The target is a HigB family toxin from a type II toxin-antitoxin system of Chamaesiphon. Its binding site spans helical surfaces and the neighbouring loops and strand.

Target sequence: MHIISRKRLLEFAKIHADSETPLDTWYRIAKAAEWQNLVELREAYPSADLVGIYTIFNIKGNHYRLIGEINYRSGTIFVRDILTHAEYDKDEWK

Starting binder, a nanobody: QVQLQESGGGLVQAGGSLRLSCTTSGRTSSIVAISWFRQAPGEEREFVGAIVWFPDFTDYADSVKGRFTISRDNAKNTFYLQMNSLKTEDTAVYYCAAQKDAAYFGEEFADYWGQGTQVTVSS

Predicted starting complex, target first:
Amino acid sequence: MHIISRKRLLEFAKIHADSETPLDTWYRIAKAAEWQNLVELREAYPSADLVGIYTIFNIKGNHYRLIGEINYRSGTIFVRDILTHAEYDKDEWK
Amino acid sequence: QVQLQESGGGLVQAGGSLRLSCTTSGRTSSIVAISWFRQAPGEEREFVGAIVWFPDFTDYADSVKGRFTISRDNAKNTFYLQMNSLKTEDTAVYYCAAQKDAAYFGEEFADYWGQGTQVTVSS
């Protein structure tokens, strides 16, 4: 998949240092992937959730959430936000 | 329940090669990744490498990149760690571990563990 953008991952990792390696791992897996739908995506990330137009990834177990908007036809993932578990549960990101 | 069994450990001279096997059994359809770890005496367990089913993706610790290769044989439910150009610092007990999610390859995220196999690299 084409990931937009890695810069947002790096900026989050500056604030949450323990997320750096998990986010880089996610980035490298997603970049290598050619997911055509949520079923294929869930072969690597079975806990990924669809909430409206957003696909929610667990990062470092359940510590963080990556909010992605995926265009399967273009093969693009837009990184909309990265949140702590507590921030995600507030539902303000919707 | 998933069971993992390592095999293929032993004594090998520095510069030599060894292939470890990890055979999986039980409810393996829930597993999305296999990782290898190692632990030398008196040290913490360290990540060696991982393989994800889909996409076909591998990752390695910097200390083993270019020397170690992870592969799989789905017909045998077996994963291999091919270790080349072995060094005395590669001496450790090697563990395979299985994960239900590819979110992170830290040992705390492994769902199932093998018993380990000893690798000893002599000078």

The structures and binding outcomes described here are all computed, with none measured. Residues are numbered sequentially along each chain, not by an antibody scheme.

At the start, the binder's CDR1 places Val32 against target Glu43 and Pro46. CDR2 covers target Arg28, Ile29, Ala32, Ala33 and Glu43, while CDR3 reaches from target Thr21, Pro22 and Thr25 across to Ala44, Pro46, Lys60 and Gly61. Each trial mutates the best design so far, called the baseline, and is compared with it.

## Trial 1: Ala103Asn

Ala103 in CDR3 only grazes target Pro22, Tyr45, Asn58 and Lys60. The Ala103Asn variant is predicted to bind the target better and becomes the baseline. Asparagine hydrogen-bonds to the backbone of target Lys60 and Gly61, probably anchoring CDR3 as a methyl group cannot. Binder Asp101 and Ala102 also gain packing, although Val32 leaves target Glu43.

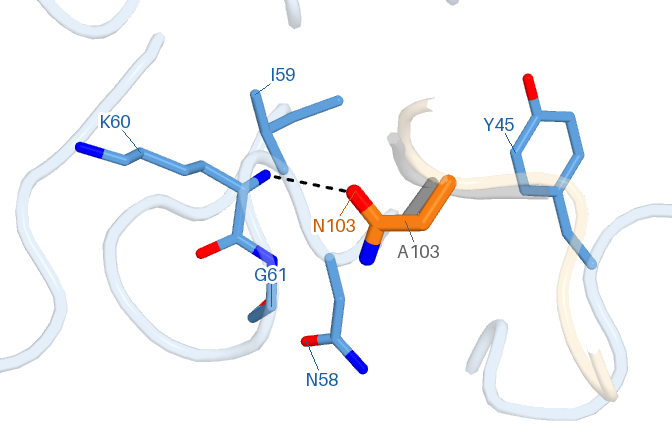
Ala103Asn beside target Asn58, Lys60 and Gly61, with the old side chain gray, the new one orange and target residues blue. Here and below, any dashes link polar atoms that lie close in one sampled model; some don't hold up in repeat predictions, and the text doesn't count them.

## Trial 2: Phe54Ser

Phe54 in CDR2 lies against target Trp35, Glu40 and Glu43. Once Phe54Ser is introduced, the nanobody becomes a tighter binder in the prediction, and the mutation is kept. Serine trades that packing for a hydrogen bond to Glu43. A small polar group may suit this acidic patch better than a bulky ring.

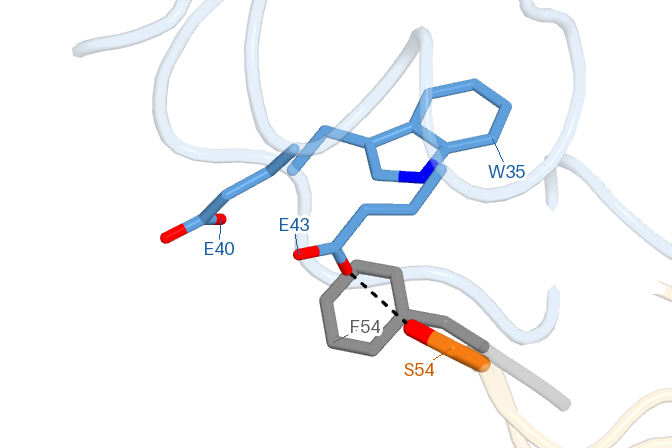
Phe54Ser with target Trp35, Glu40 and Glu43.

## Trial 3: Tyr104Leu

Tyr104 in CDR3 rests on target Thr21 and Pro22. Tyr104Leu is modelled as probably looser than the baseline and is dropped. Leucine keeps no stable contact with the target, which suggests that it lacks the reach or flat face needed to cover this part of the helix.

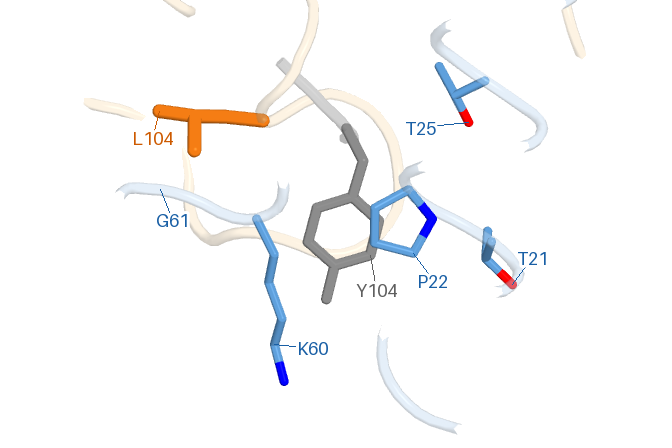
Tyr104Leu near target Thr21, Pro22 and Thr25.

## Trial 4: Ser54Tyr + Ala102Leu

Ser54 in CDR2 hydrogen-bonds to target Glu43. Ala102 in CDR3 fits against target Ala44 and Tyr45 and shares a backbone-to-backbone hydrogen bond with Ala44. The predicted outcome of Ser54Tyr + Ala102Leu for engagement of the target is a loss, so neither is kept.

Tyrosine contacts target Trp35 and Glu40, hydrogen-bonding to the latter. Leucine adds contact with target Ile29 but loses the backbone bond. Its bulk may hold the main chains apart, though the two mutations' effects cannot be separated.

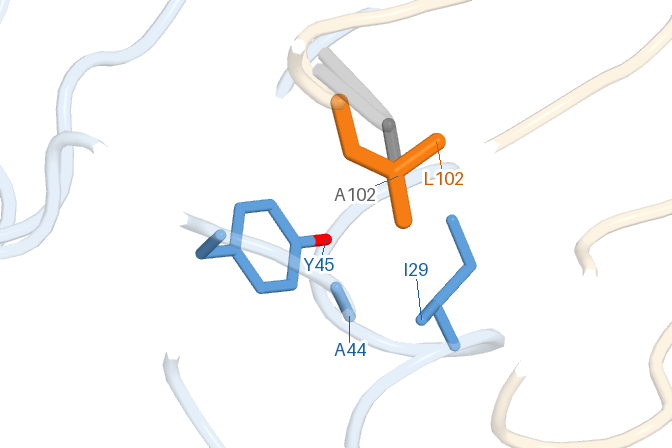
Ala102Leu with target Ile29, Ala44 and Tyr45.

## Trial 5: Asp101Asn

Asp101 in CDR3 sits against target Tyr45 and Pro46. Asp101Asn within this binding loop is predicted to disfavor binding, and aspartate stays. Asparagine retains Pro46 and hydrogen-bonds to target Ser47, but loses Tyr45. Since the two side chains are similar in shape, the carboxylate itself may matter.

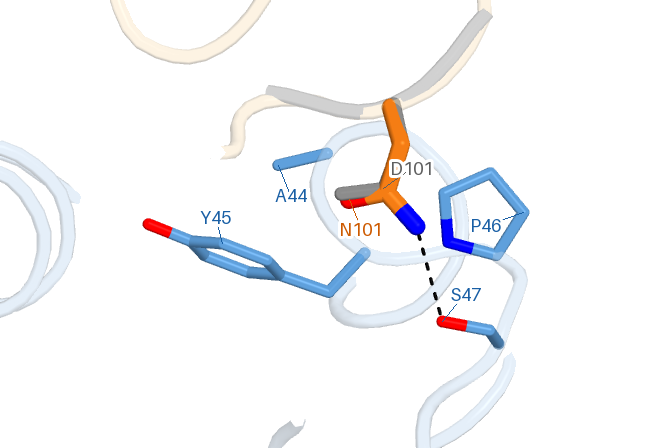
Asp101Asn beside target Tyr45, Pro46 and Ser47.

## Trial 6: Asp101Met

Methionine now replaces the same binder aspartate next to target Tyr45 and Pro46. The Asp101Met variant is predicted to bind far worse and is discarded. Methionine merely brushes target Ala44, Pro46 and Ser47, and binder Asn103 loses its hydrogen bond to target Lys60. A long nonpolar chain here appears to unsettle the neighbouring stretch of CDR3.

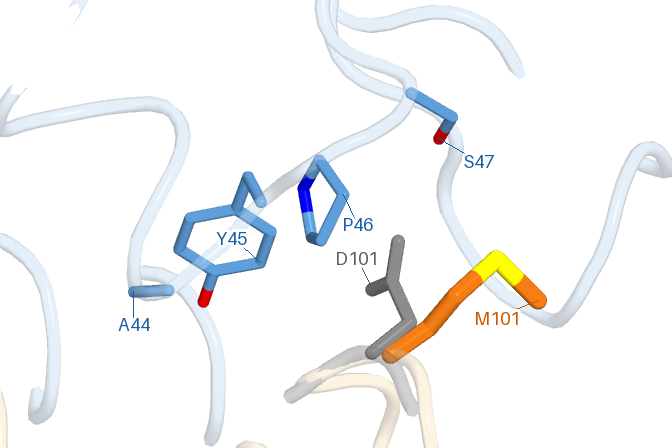
Asp101Met with target Ala44 through Ser47.

## Trial 7: Asp59Glu

Asp59 in CDR2 forms a salt bridge with target Arg28. With Asp59Glu in place, the nanobody is expected to become a weaker binder, so the baseline stands. The salt bridge survives, and the contacts do not explain the loss. One possibility is that the longer, more flexible glutamate costs more to hold in position.

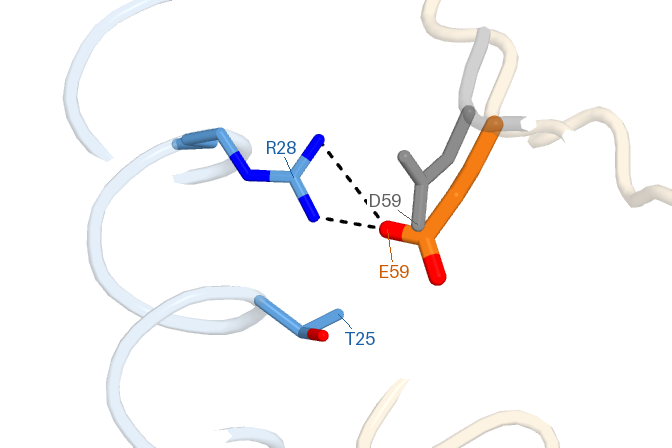
Asp59Glu near target Thr25 and Arg28.

## Trial 8: Pro55Val + Asp56Gly

In CDR2, Pro55 contacts target Ile29, Ala32 and Ala33, while Asp56 just skims Ala32. Pro55Val + Asp56Gly is modelled as probably far tighter than the baseline, and both mutations are carried forward.

Valine keeps proline's partners and adds target Trp35, while glycine makes no lasting contact. Binder Val32 gains packing against target Glu43 and Ala44, and binder Ser54 exchanges its hydrogen bond to Glu43 for packing. Valine may fill the hydrophobic patch better while glycine lets the loop settle, but neither is tested alone.

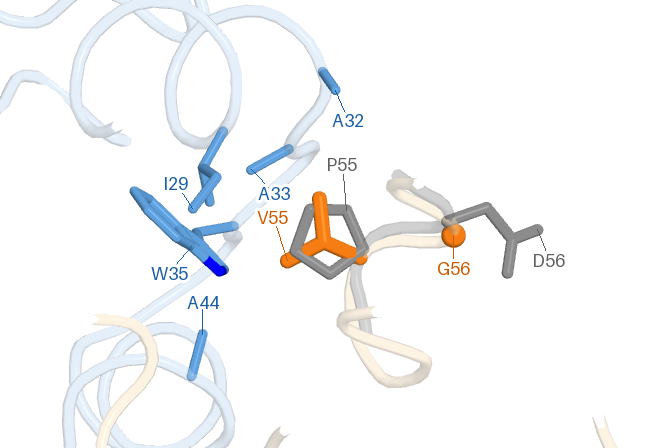
Pro55Val + Asp56Gly with target Ile29, Ala32, Ala33 and Trp35.

## Trial 9: Asp101Pro + Phe109Tyr

In this baseline, binder Asp101 touches target Tyr45 and Pro46 and hydrogen-bonds to both the backbone and side chain of Ser47. Phe109, also in CDR3, covers target Lys60 and Gly61. The computed outcome of Asp101Pro + Phe109Tyr is a large loss of engagement, and the pair is dropped.

The variant cannot be placed reliably on the target, so its contacts are unknown. Proline removes the carboxylate and restricts the backbone, making it a plausible cause, but tyrosine may contribute.

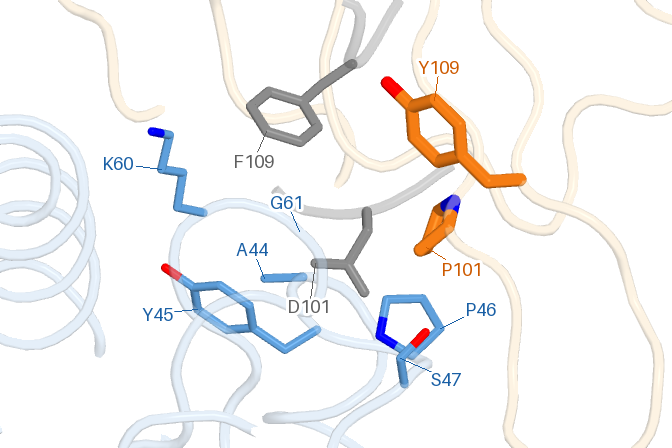
Asp101Pro + Phe109Tyr laid onto the baseline's pose, with target Ala44 through Ser47, Lys60 and Gly61.

## Trial 10: Asp59Gln + Asp101Tyr

Binder Asp59 pairs with target Arg28, and binder Asp101 holds target Tyr45, Pro46 and Ser47. Within the binding region, Asp59Gln + Asp101Tyr is predicted to disfavor binding strongly and is not kept. Glutamine loses the salt bridge and only grazes target Thr25. Tyrosine leans on Ser47 without the hydrogen bonds, and binder Val32 and Ala102 lose packing. Removing two polar anchors probably explains the result, with each one's share unknown.

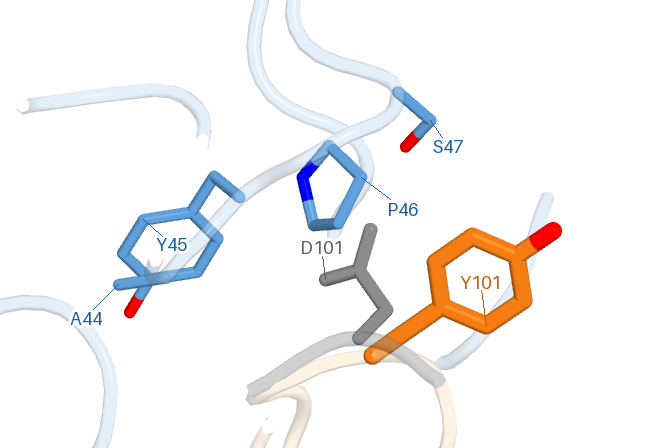
Asp101Tyr beside target Tyr45, Pro46 and Ser47.

## Trial 11: Val55Tyr

Val55 in CDR2 nestles among target Ile29, Ala32, Ala33 and Trp35. The Val55Tyr variant is predicted to bind far worse, so valine stays. Tyrosine hydrogen-bonds to the Ile29 backbone but packs only against Ala33. Binder Phe57 gains contact with target Ala32, while binder Ser54 and Asp101 lose packing. The ring seems too large for the patch and may shift both loops.

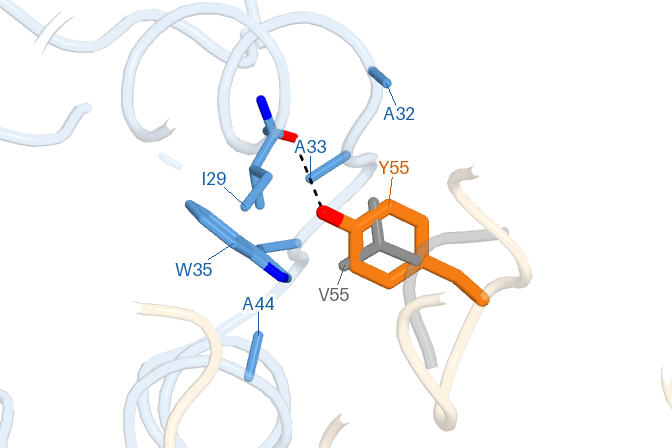
Val55Tyr among target Ile29, Ala32, Ala33 and Trp35.

## Trial 12: Ser54Asp

Ser54 in CDR2 rests against target Glu43. Once Ser54Asp is introduced, predicted binding becomes far weaker, and serine is retained. Aspartate puts a negative charge close to Glu43, making repulsion the likely cause. Binder Val32 also loses contact with that glutamate, and binder Val55 with target Trp35.

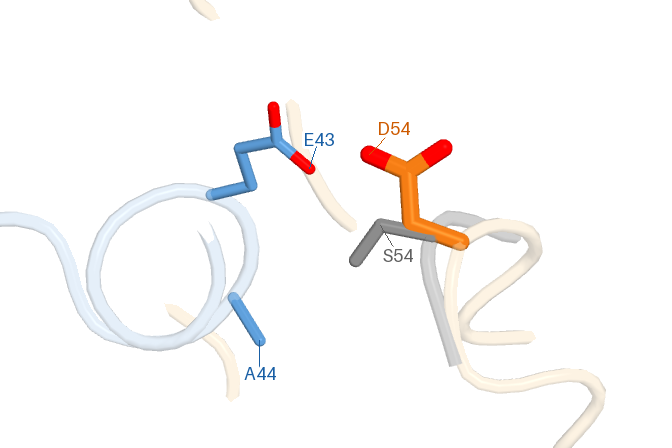
Ser54Asp near target Glu43 and Ala44.

## Trial 13: Phe109Leu

Phe109 in CDR3 lies over target Lys60 and Gly61. Phe109Leu is modelled as probably indistinguishable from the baseline, which stays unchanged. Leucine makes only glancing contact with Gly61, so the ring's packing appears to contribute little.

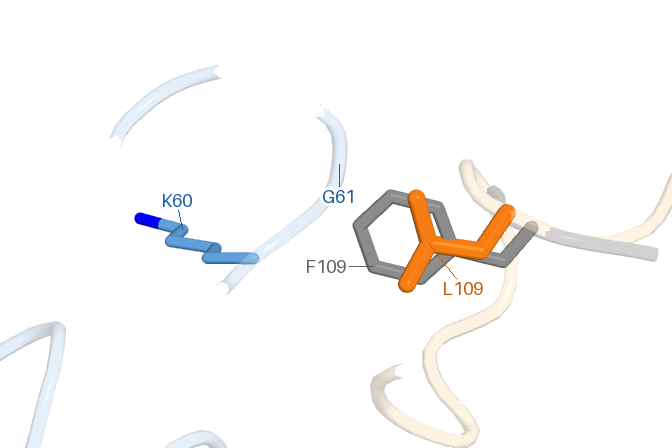
Phe109Leu with target Lys60 and Gly61.

## Trial 14: Lys100Ile

Lys100 in CDR3 scarcely reaches target Pro46. The predicted outcome of Lys100Ile for target engagement is a loss, and lysine stays. Isoleucine is equally peripheral, so the contacts offer no explanation. Its branching near the backbone, or the missing charge, might alter the loop's shape.

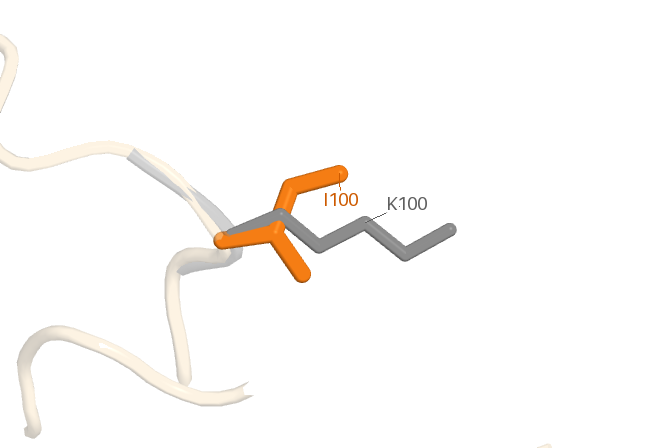
Lys100Ile, with no target residue near enough to be drawn.

## Trial 15: Asn103Trp

Asn103 in CDR3 hydrogen-bonds to the backbone of target Lys60 and Gly61. Asn103Trp in this part of the binding region is computed to disfavor binding and is dropped. Tryptophan lies against target Asn58 and Gly61 without either bond, and binder Ala102 and Phe109 lose some packing. Added surface apparently cannot replace well-placed polar contacts.

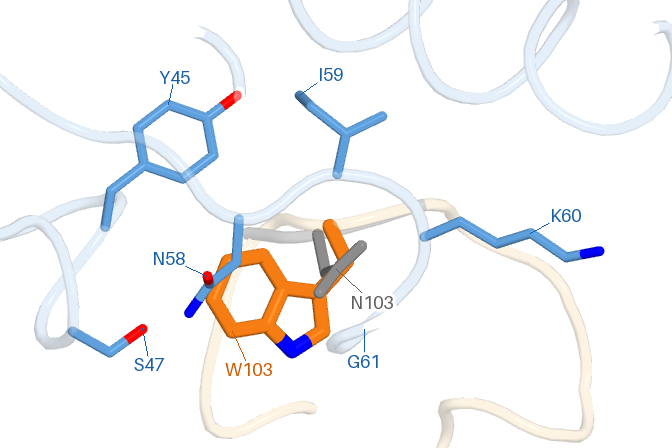
Asn103Trp beside target Asn58, Lys60 and Gly61.

## Trial 16: Asn103Arg

Arginine replaces the same binder asparagine, the hydrogen-bonding partner of target Lys60 and Gly61. The Asn103Arg variant is expected to bind far worse, leaving the baseline in place. Arginine contacts target Asn58 but makes neither backbone bond, and binder Ser54 leaves target Glu43. Excess length is a likely problem, perhaps compounded by positive charge near Lys60.

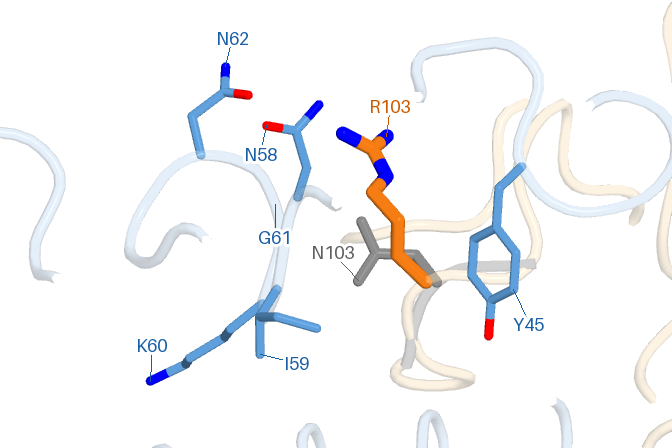
Asn103Arg with target Tyr45 and Asn58 through Asn62.

## Trial 17: Ala102Phe

Ala102 in CDR3 sits close to target Ala44 and Tyr45, its backbone hydrogen-bonded to that of Ala44. Once Ala102Phe is introduced, the nanobody is predicted to be a far weaker binder, and alanine stays. The ring reaches target Thr25, Ile29 and Tyr45, but the backbone bond disappears. Binder Tyr104 gains some packing, while Val32 and Asp101 lose some. As with leucine here, bulk probably prevents close approach of the main chains.

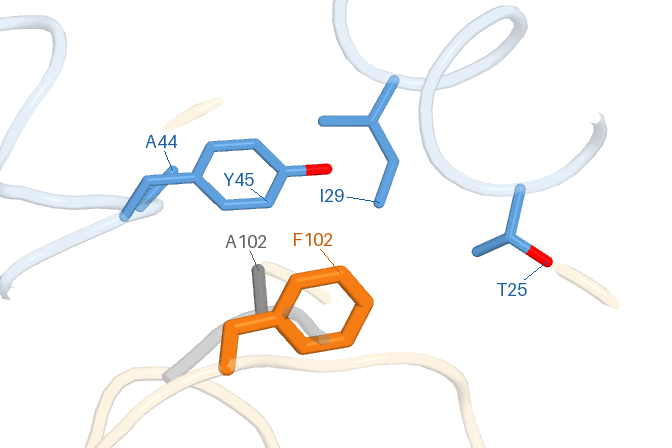
Ala102Phe among target Thr25, Ile29, Ala44 and Tyr45.

## Trial 18: Tyr104Met

Tyr104 in CDR3 covers target Thr21 and Pro22. Tyr104Met is computed to be probably looser than the baseline and is not adopted. Methionine keeps both contacts, but binder Asp101 loses its packing against target Tyr45 and Pro46 and its bond to the Ser47 backbone. Taken with the leucine result, this suggests that the rigid ring helps position CDR3.

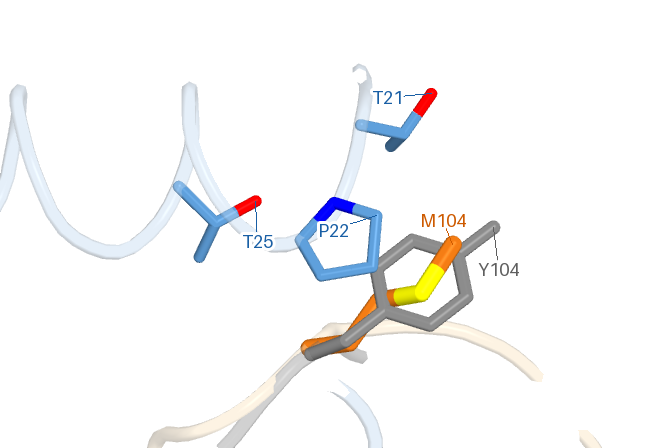
Tyr104Met near target Thr21, Pro22 and Thr25.

## What the target wants from a binder

The best design of the series carries Phe54Ser + Pro55Val + Asp56Gly + Ala103Asn. It is predicted to bind far better than the start, with a confidently modelled interface.

Final sequence: QVQLQESGGGLVQAGGSLRLSCTTSGRTSSIVAISWFRQAPGEEREFVGAIVWSVGFTDYADSVKGRFTISRDNAKNTFYLQMNSLKTEDTAVYYCAAQKDANYFGEEFADYWGQGTQVTVSS

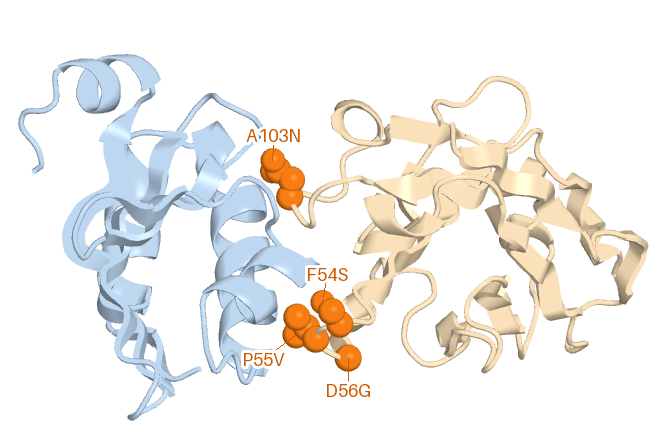
The whole final complex, with the target pale blue, the binder pale orange and side chains that differ from the start as orange spheres.

In CDR3, the predictions favor compact residues that hydrogen-bond to the target's backbone: Asp101 facing target Ser47, Ala102 with its main chain against target Ala44, and Asn103 facing target Lys60 and Gly61. Tyrosine at binder position 104 is preferred to leucine or methionine over target Thr21 and Pro22. Binder position 109 tolerates leucine, while position 100 fares better with lysine than isoleucine.

In CDR2, they favor small, neutral Ser54 beside target Glu43 and a short acid, Asp59, opposite target Arg28. Val55 suits the hydrophobic patch formed by target Ile29, Ala32, Ala33 and Trp35, though its advantage over proline is seen only together with binder Gly56. Binder Val32, Phe57 and Phe105 supply further packing but are never varied.

The predictions argue against negative charge at binder position 54, bulky side chains at 55, 102 and 103, and replacing the aspartate at 59 or 101. A new contact is a poor guide by itself, since several variants gain one while losing others and are predicted to bind less well.